A minibinder against an Actinomyces DUF1801 protein

The target was a DUF1801 domain-containing protein from Actinomyces, possibly a single domain of a larger protein. The site was a stretch of strands and neighbouring loops, mixing aromatic side chains with charged ones.

The target sequence: MAQNKTRPTDVPVEDFLATATPRRREESRVLIDLMQGITGEPPVMWGPSIIGFGSYHYRYSSGRQGDAALAAFSPRKARMTIYLPDGCARHADALASLGPDSSTVSCVYVSRLSDIDLDVLNGIVTESVAHMRALPDQSQPAEES

The starting binder, a helical design of 63 residues: GKSYTEKLMDKTQKYANKLLKMKRNGEELTDDEKEILKEFIELFPYMGYDEFGKYIKEEIKKN

Predicted starting complex, target first:
């Protein structure tokens, strides 16, 4: 069966943060504290600018499979992207209360963290992580206790 | 049936492909759509959207 190539990288998160603007670096530390607190996982790089926490396994019906970050964000010049692997639709009411943001299927875009309610964001990410961890397709047959 | 995660990944890739088709057809993207598309091109291969990354590389070669 085909397998996707996605995996966390060996690039230290602190090396990446050293290249960010002061504002994005401070905002990233806020999100690291938030997402590490929710997931219990350390921050790791998933590619050139995605900071992720934990992982979930995905399987396409084609047989392609791999891992992706359970919670993640990317500090970009124009905006902070927050990734919700469980999809934004489940969080529509909370996103309406978040503050100035826009979203696609699985991404929330925020210009500045100071413009949004971080308690609302905490709730969204908490619910997203809990939902992903509870999905039946995240139970591996080889996981025995 | 497709798993929950595959269904969401399919929806995300479909949205990204819509933006690419709009650009290929000469449609003017909004500033937000331009930034979203740039992010899809640069980052989504690292989030399990491997087929999207291939399509993006092919689209860039045509320009």
């Amino acid at each position: 069966m085909a397998q996707n190539k996605t995996r966390p990288t060996d690039v230290p998160v602190e090396d990446f943060l050293a290249t960010a603007t002061p504002r994005r670096r401070e905002e990233s530390r806020v999100l690291i504290d938030l997402m590490q607190g929710i997931t219990g996982e350390p921050p790791v790089m998933w590619g050139p600018s995605i900071i992720g926490f934990g992982s979930y396994h995905y399987r396409y019906s084609s047989g392609r499979q791999g891992d992706a970050a359970l919670a993640a964000f990317s500090p970009r010049k124009a905006r902070m992207t927050i990734y919700l692997p469980d999809g934004c639709a489940r969080h529509a009411d909370a996103l309406a209360s978040l503050g100035p943001d826009s979203s696609t299927v699985s991404c929330v875009y925020v210009s500045r963290l100071s413009d949004i309610d971080l308690d609302v964001l905490n709730g969204i990410v908490t619910e997203s992580v809990a939902h992903m961890r509870a999905l039946p397709d995240q139970s591996q047959p080889a996981e025995e206790s | 049936g497709k798993s929950y995660t595959e269904k969401l990944m399919d929806k995300t890739q479909k949205y990204a492909n819509k933006l690419l088709k709009m650009k290929r057809n000469g449609e003017e993207l909004t500033d937000d759509e331009k930034e979203i598309l740039k992010e899809f091109i640069e980052l989504f291969p690292y989030m399990g959207y491997d087929e999207f990354g291939k399509y993006i590389k092919e689209e860039i070669k045509k320009n």

All structures and outcomes here were computed, so experiments might show different effects on binding. Each variant was built on the best design so far, the incumbent, and compared with it. Substitutions always refer to the binder.

We begin with G48R, in the loop after the binder's second helix, where the glycine backbone hydrogen-bonded to target Y60. The variant was predicted to be a far weaker binder. It could not be placed reliably on the target, perhaps because this loop had little room for a side chain.

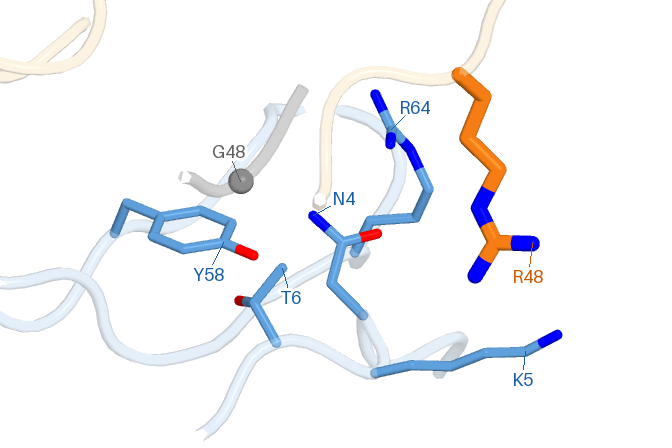
G48R laid onto the earlier design's pose near target K5, T6, Y58 and R64, with the old side chain gray, the new one orange and target residues blue. The close-ups each come from a single predicted structure, whose polar contacts are dashed; the discussion ignores those that don't recur across predictions.

L43F/M47K changed the second helix, where L43 lay against target P48 and I50, and M47 against target I50 and Y83. With both in place, modelled engagement was worse. No dependable pose emerged. Extra bulk or a charge may have disturbed this hydrophobic patch.

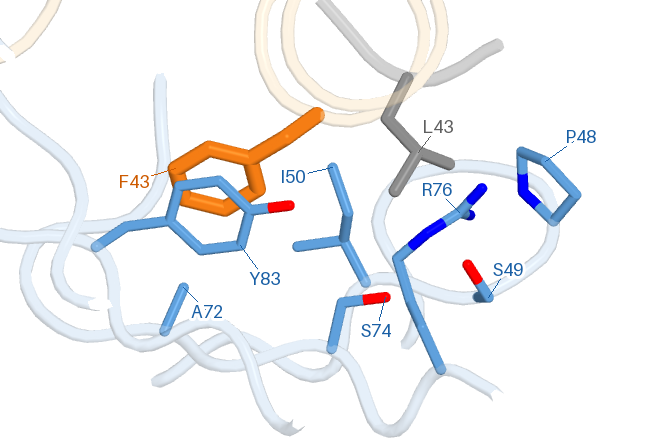
L43F laid onto the earlier design's pose, near target P48, I50, R76 and Y83.

E42D shortened a second-helix side chain that formed a salt bridge with target R76. The computed verdict was strongly beneficial, and this became the incumbent. D42 kept the bridge, while binder S3, L43 and P45 gained contacts with target R59, Y83 and T6, respectively, and the first helix left target Y56. The binder may have settled differently, since the bridge alone did not explain the gain.

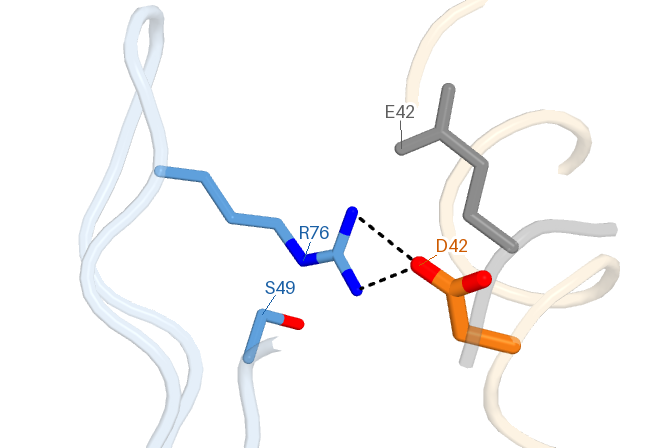
E42D with target S49 and R76.

E6M/E39H replaced two glutamates. E6, in the first helix, touched target Y60 and hydrogen-bonded to S61; E39, in the second, paired with target R76 and hydrogen-bonded to T81 and Y83. The interface was predicted to bind far worse. The binder's placement became uncertain, plausibly because both polar anchors were gone.

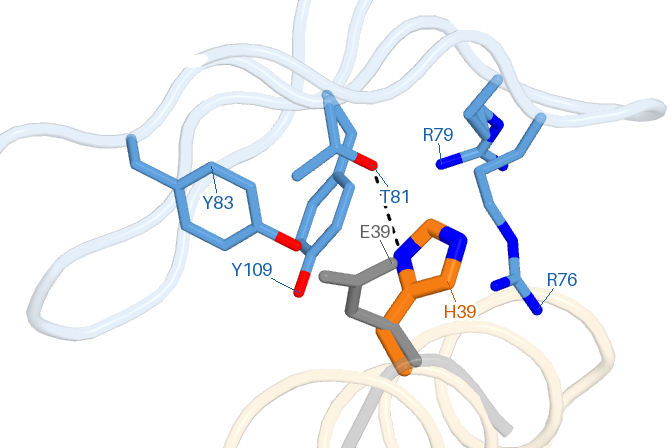
E39H with target R76, R79, T81, Y83 and Y109.

In P45E/Y49R, the proline's backbone had hydrogen-bonded to target T6, and the loop tyrosine had rested on target Y60. Incorporating the pair boosted predicted affinity, making a new incumbent. E45 only grazed T6, R49 stayed against Y60, and binder M9 regained contact with that ring. Removing a helical proline might have helped, as might placing arginine beside an aromatic ring, but neither was tested alone.

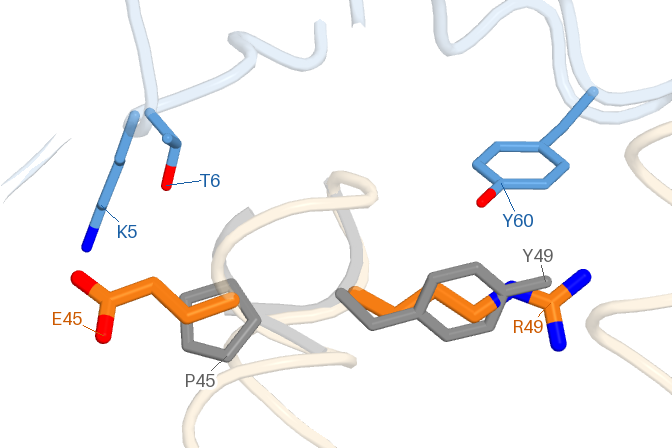
P45E and Y49R with target K5, T6 and Y60.

M9F/F40S altered M9, in the first helix against target Y60, and F40, in the second against target T104. The variant was predicted to be neither stronger nor weaker, and was set aside. F9 reached target Y58 as well as Y60, while S40 made no lasting contact. A gain and a loss may have cancelled.

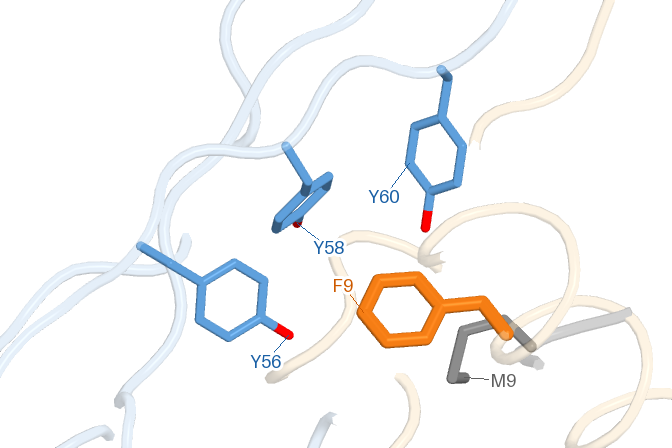
M9F with target Y56, Y58 and Y60.

E45D/D50E changed the lengths of two acids: E45, which brushed target T6, and D50, in the third helix, which paired with target K5. The target was engaged about as well as before in the model, and the incumbent stayed. Both new residues touched K5, and E50 bridged to target R64, so one basic partner apparently served as well as another.

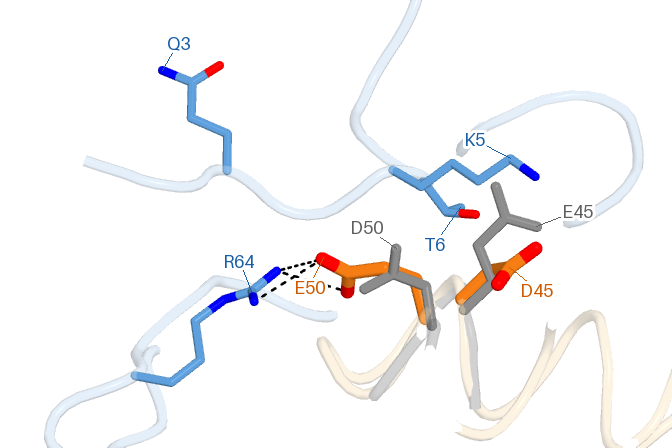
E45D and D50E with target Q3, K5, T6 and R64.

Y4R/Y46E replaced two tyrosines. Y4, in the first helix, nestled against target D86, H131 and L135, hydrogen-bonding to H131 and the D86 backbone. Y46, in the second, touched target T6, W46, I50 and A68 and hydrogen-bonded to the A69 backbone. The computed verdict was severely detrimental. R4 sat near the like charge of target R90, and E46 kept W46 but lost I50, A68 and A69. Repulsion and lost aromatic packing could both have contributed.

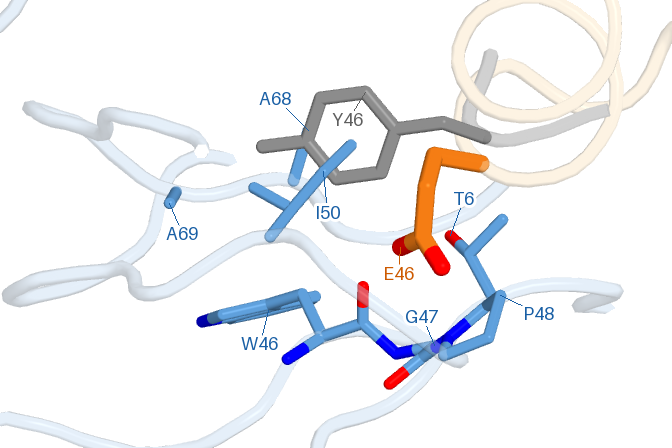
Y46E with target T6, W46, I50, A68 and A69.

E45L put leucine where glutamate skimmed target T6. The interface was predicted to bind no differently, so E45 stayed. L45 hydrogen-bonded to T6 through its backbone, suggesting that the side chain mattered little.

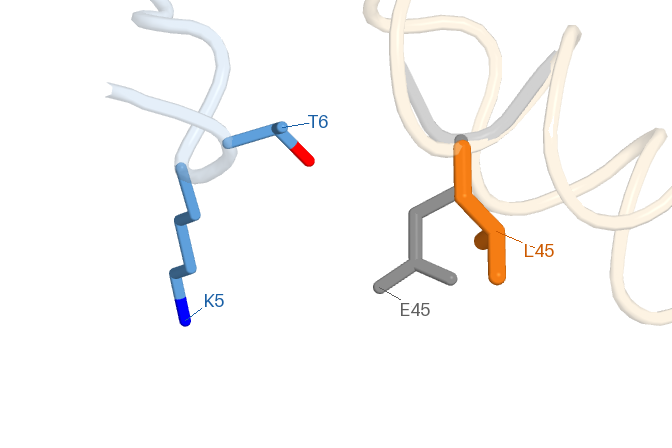
E45L with target K5 and T6.

E45I/M47F changed that same glutamate along with M47, which now lay against target Y58 and A68 and made backbone hydrogen bonds to Y58 and Y60. The pair sharply reduced predicted affinity. F47 kept those contacts and I45 bonded to target T6, although binder T5 lost target Q138 and binder M9 lost Y60. The local contacts did not explain so large a fall; the rigid ring was a suspect, but was not isolated.

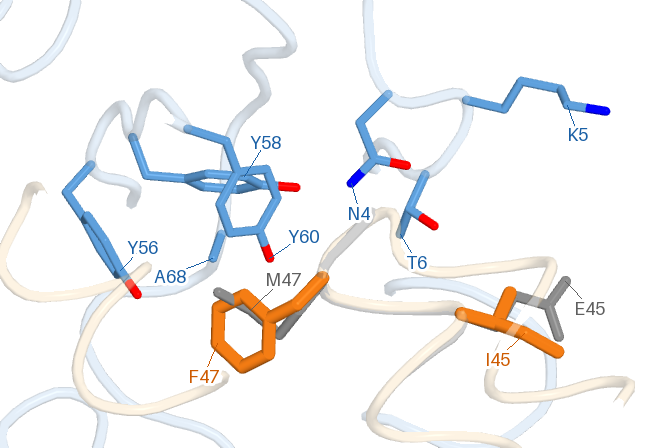
M47F and E45I with target T6, Y58, Y60 and A68.

I36T/D42E replaced a second-helix isoleucine touching target T104 and Y109, and restored glutamate at the bridge to target R76. This variant was predicted to be the stronger binder and became the incumbent. T36 hydrogen-bonded to target R79. E42 kept its bridge and also reached target P48, S49 and I50, with hydrogen bonds to the S49 side chain and the S49 and I50 backbones. Because aspartate had won earlier, the preferred length probably depended on the surrounding design, and neither substitution could take sole credit.

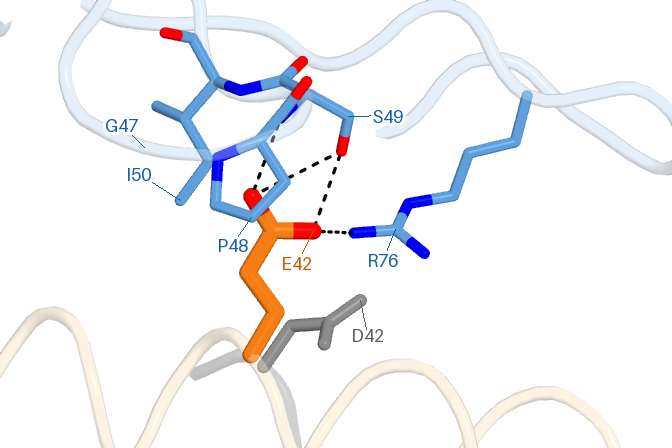
D42E with target G47, P48, S49, I50 and R76.

Y15L/E45L changed a first-helix tyrosine resting on target T104 and the glutamate at the edge of target T6. Modelled engagement was far worse. No reliable pose was found. Since E45L alone had been neutral on an earlier incumbent, the lost tyrosine was the likelier cause.

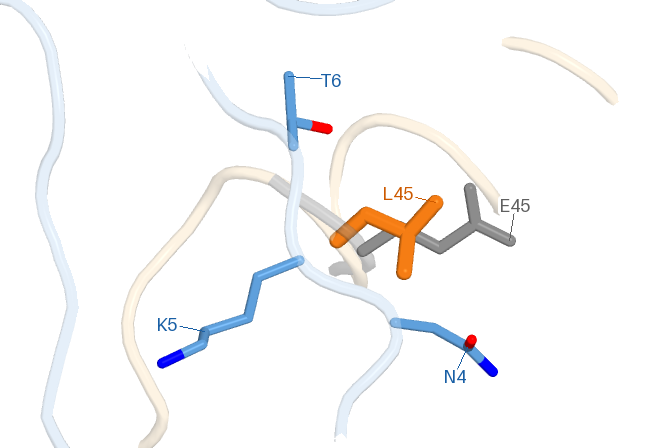
E45L with target N4, K5 and T6.

E6F replaced the glutamate that lay against target Y60 and hydrogen-bonded to the side chain and backbone of target S61. The computed verdict was detrimental. F6 touched Y60 but lost S61, and binder T5 and M9 lost their holds on target Q138 and Y60. Those hydrogen bonds to S61 probably helped position the first helix.

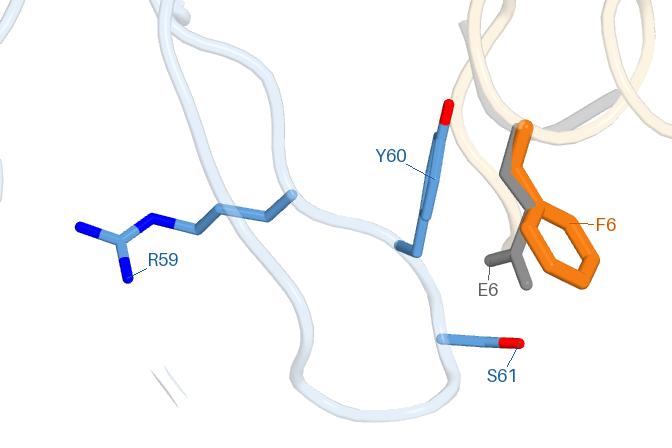
E6F with target R59, Y60 and S61.

E6K/E39V removed the same glutamate together with E39, which now bridged target R76 and R79, hydrogen-bonded to T81 and touched Y109. The interface was predicted to bind worse. K6 still touched target Y60 and S61, and V39 touched R76 and Y109, but their hydrogen bonds and salt bridges were gone. Mere contact seemed a poor replacement.

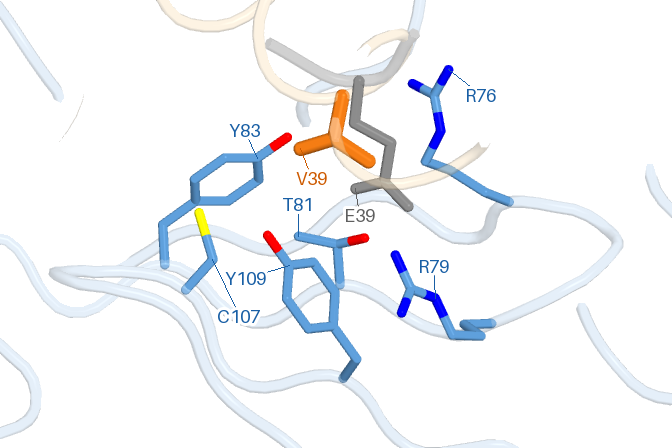
E39V with target R76, R79, T81 and Y109.

E39I changed only the glutamate held by target R76, R79 and T81. Incorporating it reduced predicted affinity. I39 lay against target R76 and Y109 without polar bonds, and a new bridge from binder E35 to R76 did not make up the difference. This arginine-rich patch evidently suited a carboxylate at position 39.

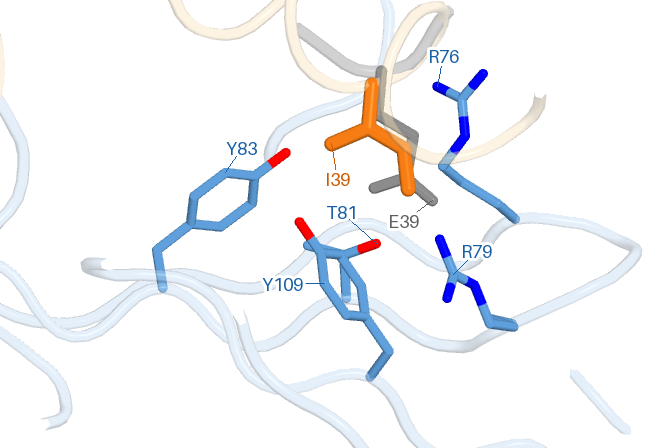
E39I with target R76, R79, T81 and Y109.

D32R/E35Q changed two acids early in the second helix: D32, bridged to target R79, and E35, lying against target A78 and R79. The variant was predicted to be neither stronger nor weaker, leaving the incumbent in place. R32 hardly reached R79, while Q35 kept the glutamate's contacts. The lost bridge was presumably peripheral and worth little.

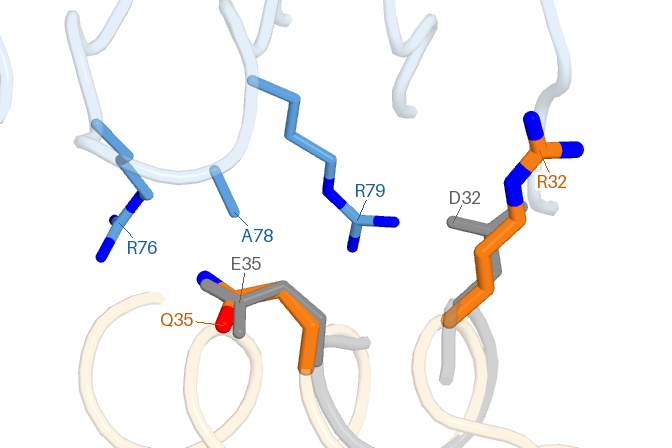
D32R and E35Q with target R76, A78 and R79.

L8M/E45T replaced a first-helix leucine against target D86, G87 and V105, and the glutamate near target T6. The target was engaged as well as before in the model, and the pair was not kept. M8 lightly brushed the same area and T45 grazed T6, suggesting that neither position required an exact fit.

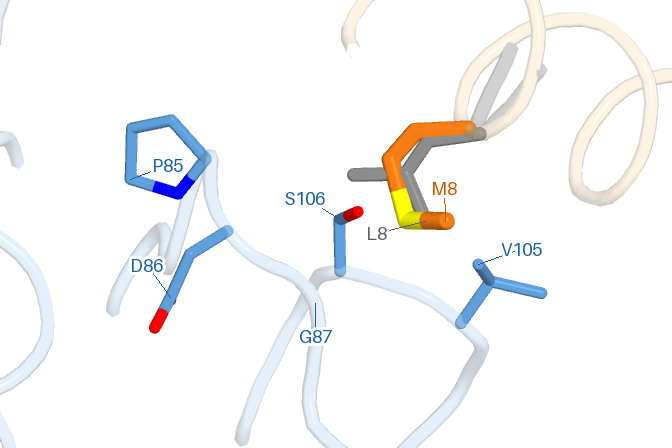
L8M with target P85, D86, G87, V105 and S106.

G48I changed the loop glycine, whose backbone now hydrogen-bonded to target Y58 and R64. The computed verdict was detrimental. I48 touched target Y58 and Y60 but lost those bonds, and binder Y4 and T5 lost hydrogen bonds to target H131 and Q138. As with arginine, a side chain here probably disturbed a close backbone approach.

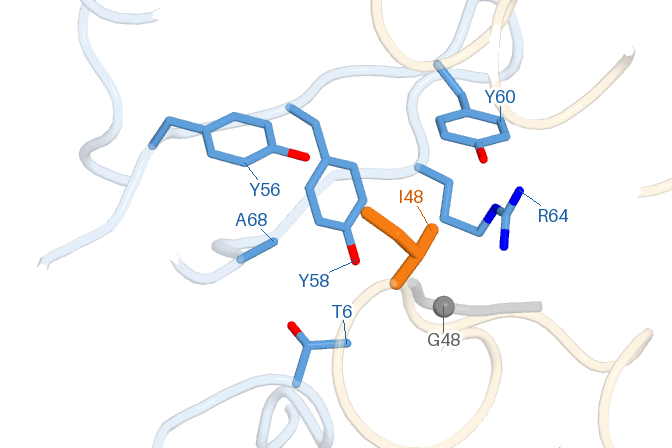
G48I with target Y58, Y60 and R64.

The best design overall was therefore the I36T/D42E variant, which differed from the start by I36T/P45E/Y49R. It was predicted to bind far better than the start, with a confidently modelled interface.

Its sequence: GKSYTEKLMDKTQKYANKLLKMKRNGEELTDDEKETLKEFIELFEYMGRDEFGKYIKEEIKKN

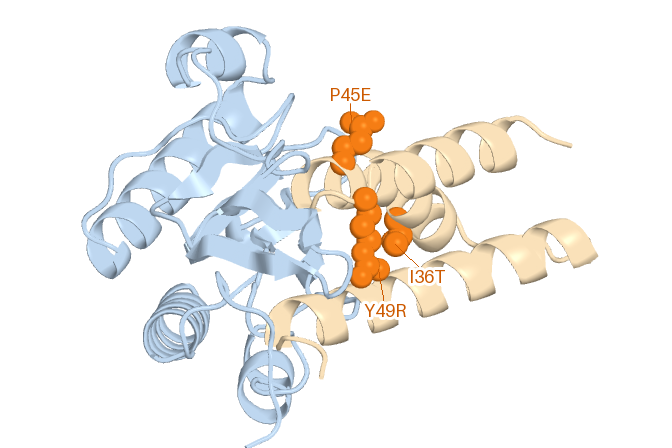
The whole final complex, with the target pale blue, the binder pale orange and side chains that differ from the start as orange spheres.

So what did this target want? The predictions most clearly favored a binder with glutamate at 6 to hydrogen-bond to target S61, glutamate at 39 facing target R76, R79 and T81, and glycine at 48 beside target Y58 and R64. They also favored an acid at 42 for target R76, with its length depending on context. On evidence from paired substitutions, they supported tyrosines at binder positions 4, 15 and 46, leucine at 43 and methionine at 47 for packing, along with threonine at 36 and arginine at 49. Binder positions 8, 9, 32, 35, 40, 45 and 50 appeared more forgiving. The predictions argued against bulky side chains at 48, charges in place of the hydrophobic and aromatic anchors, and trading the polar bonds at 6 or 39 for packing alone.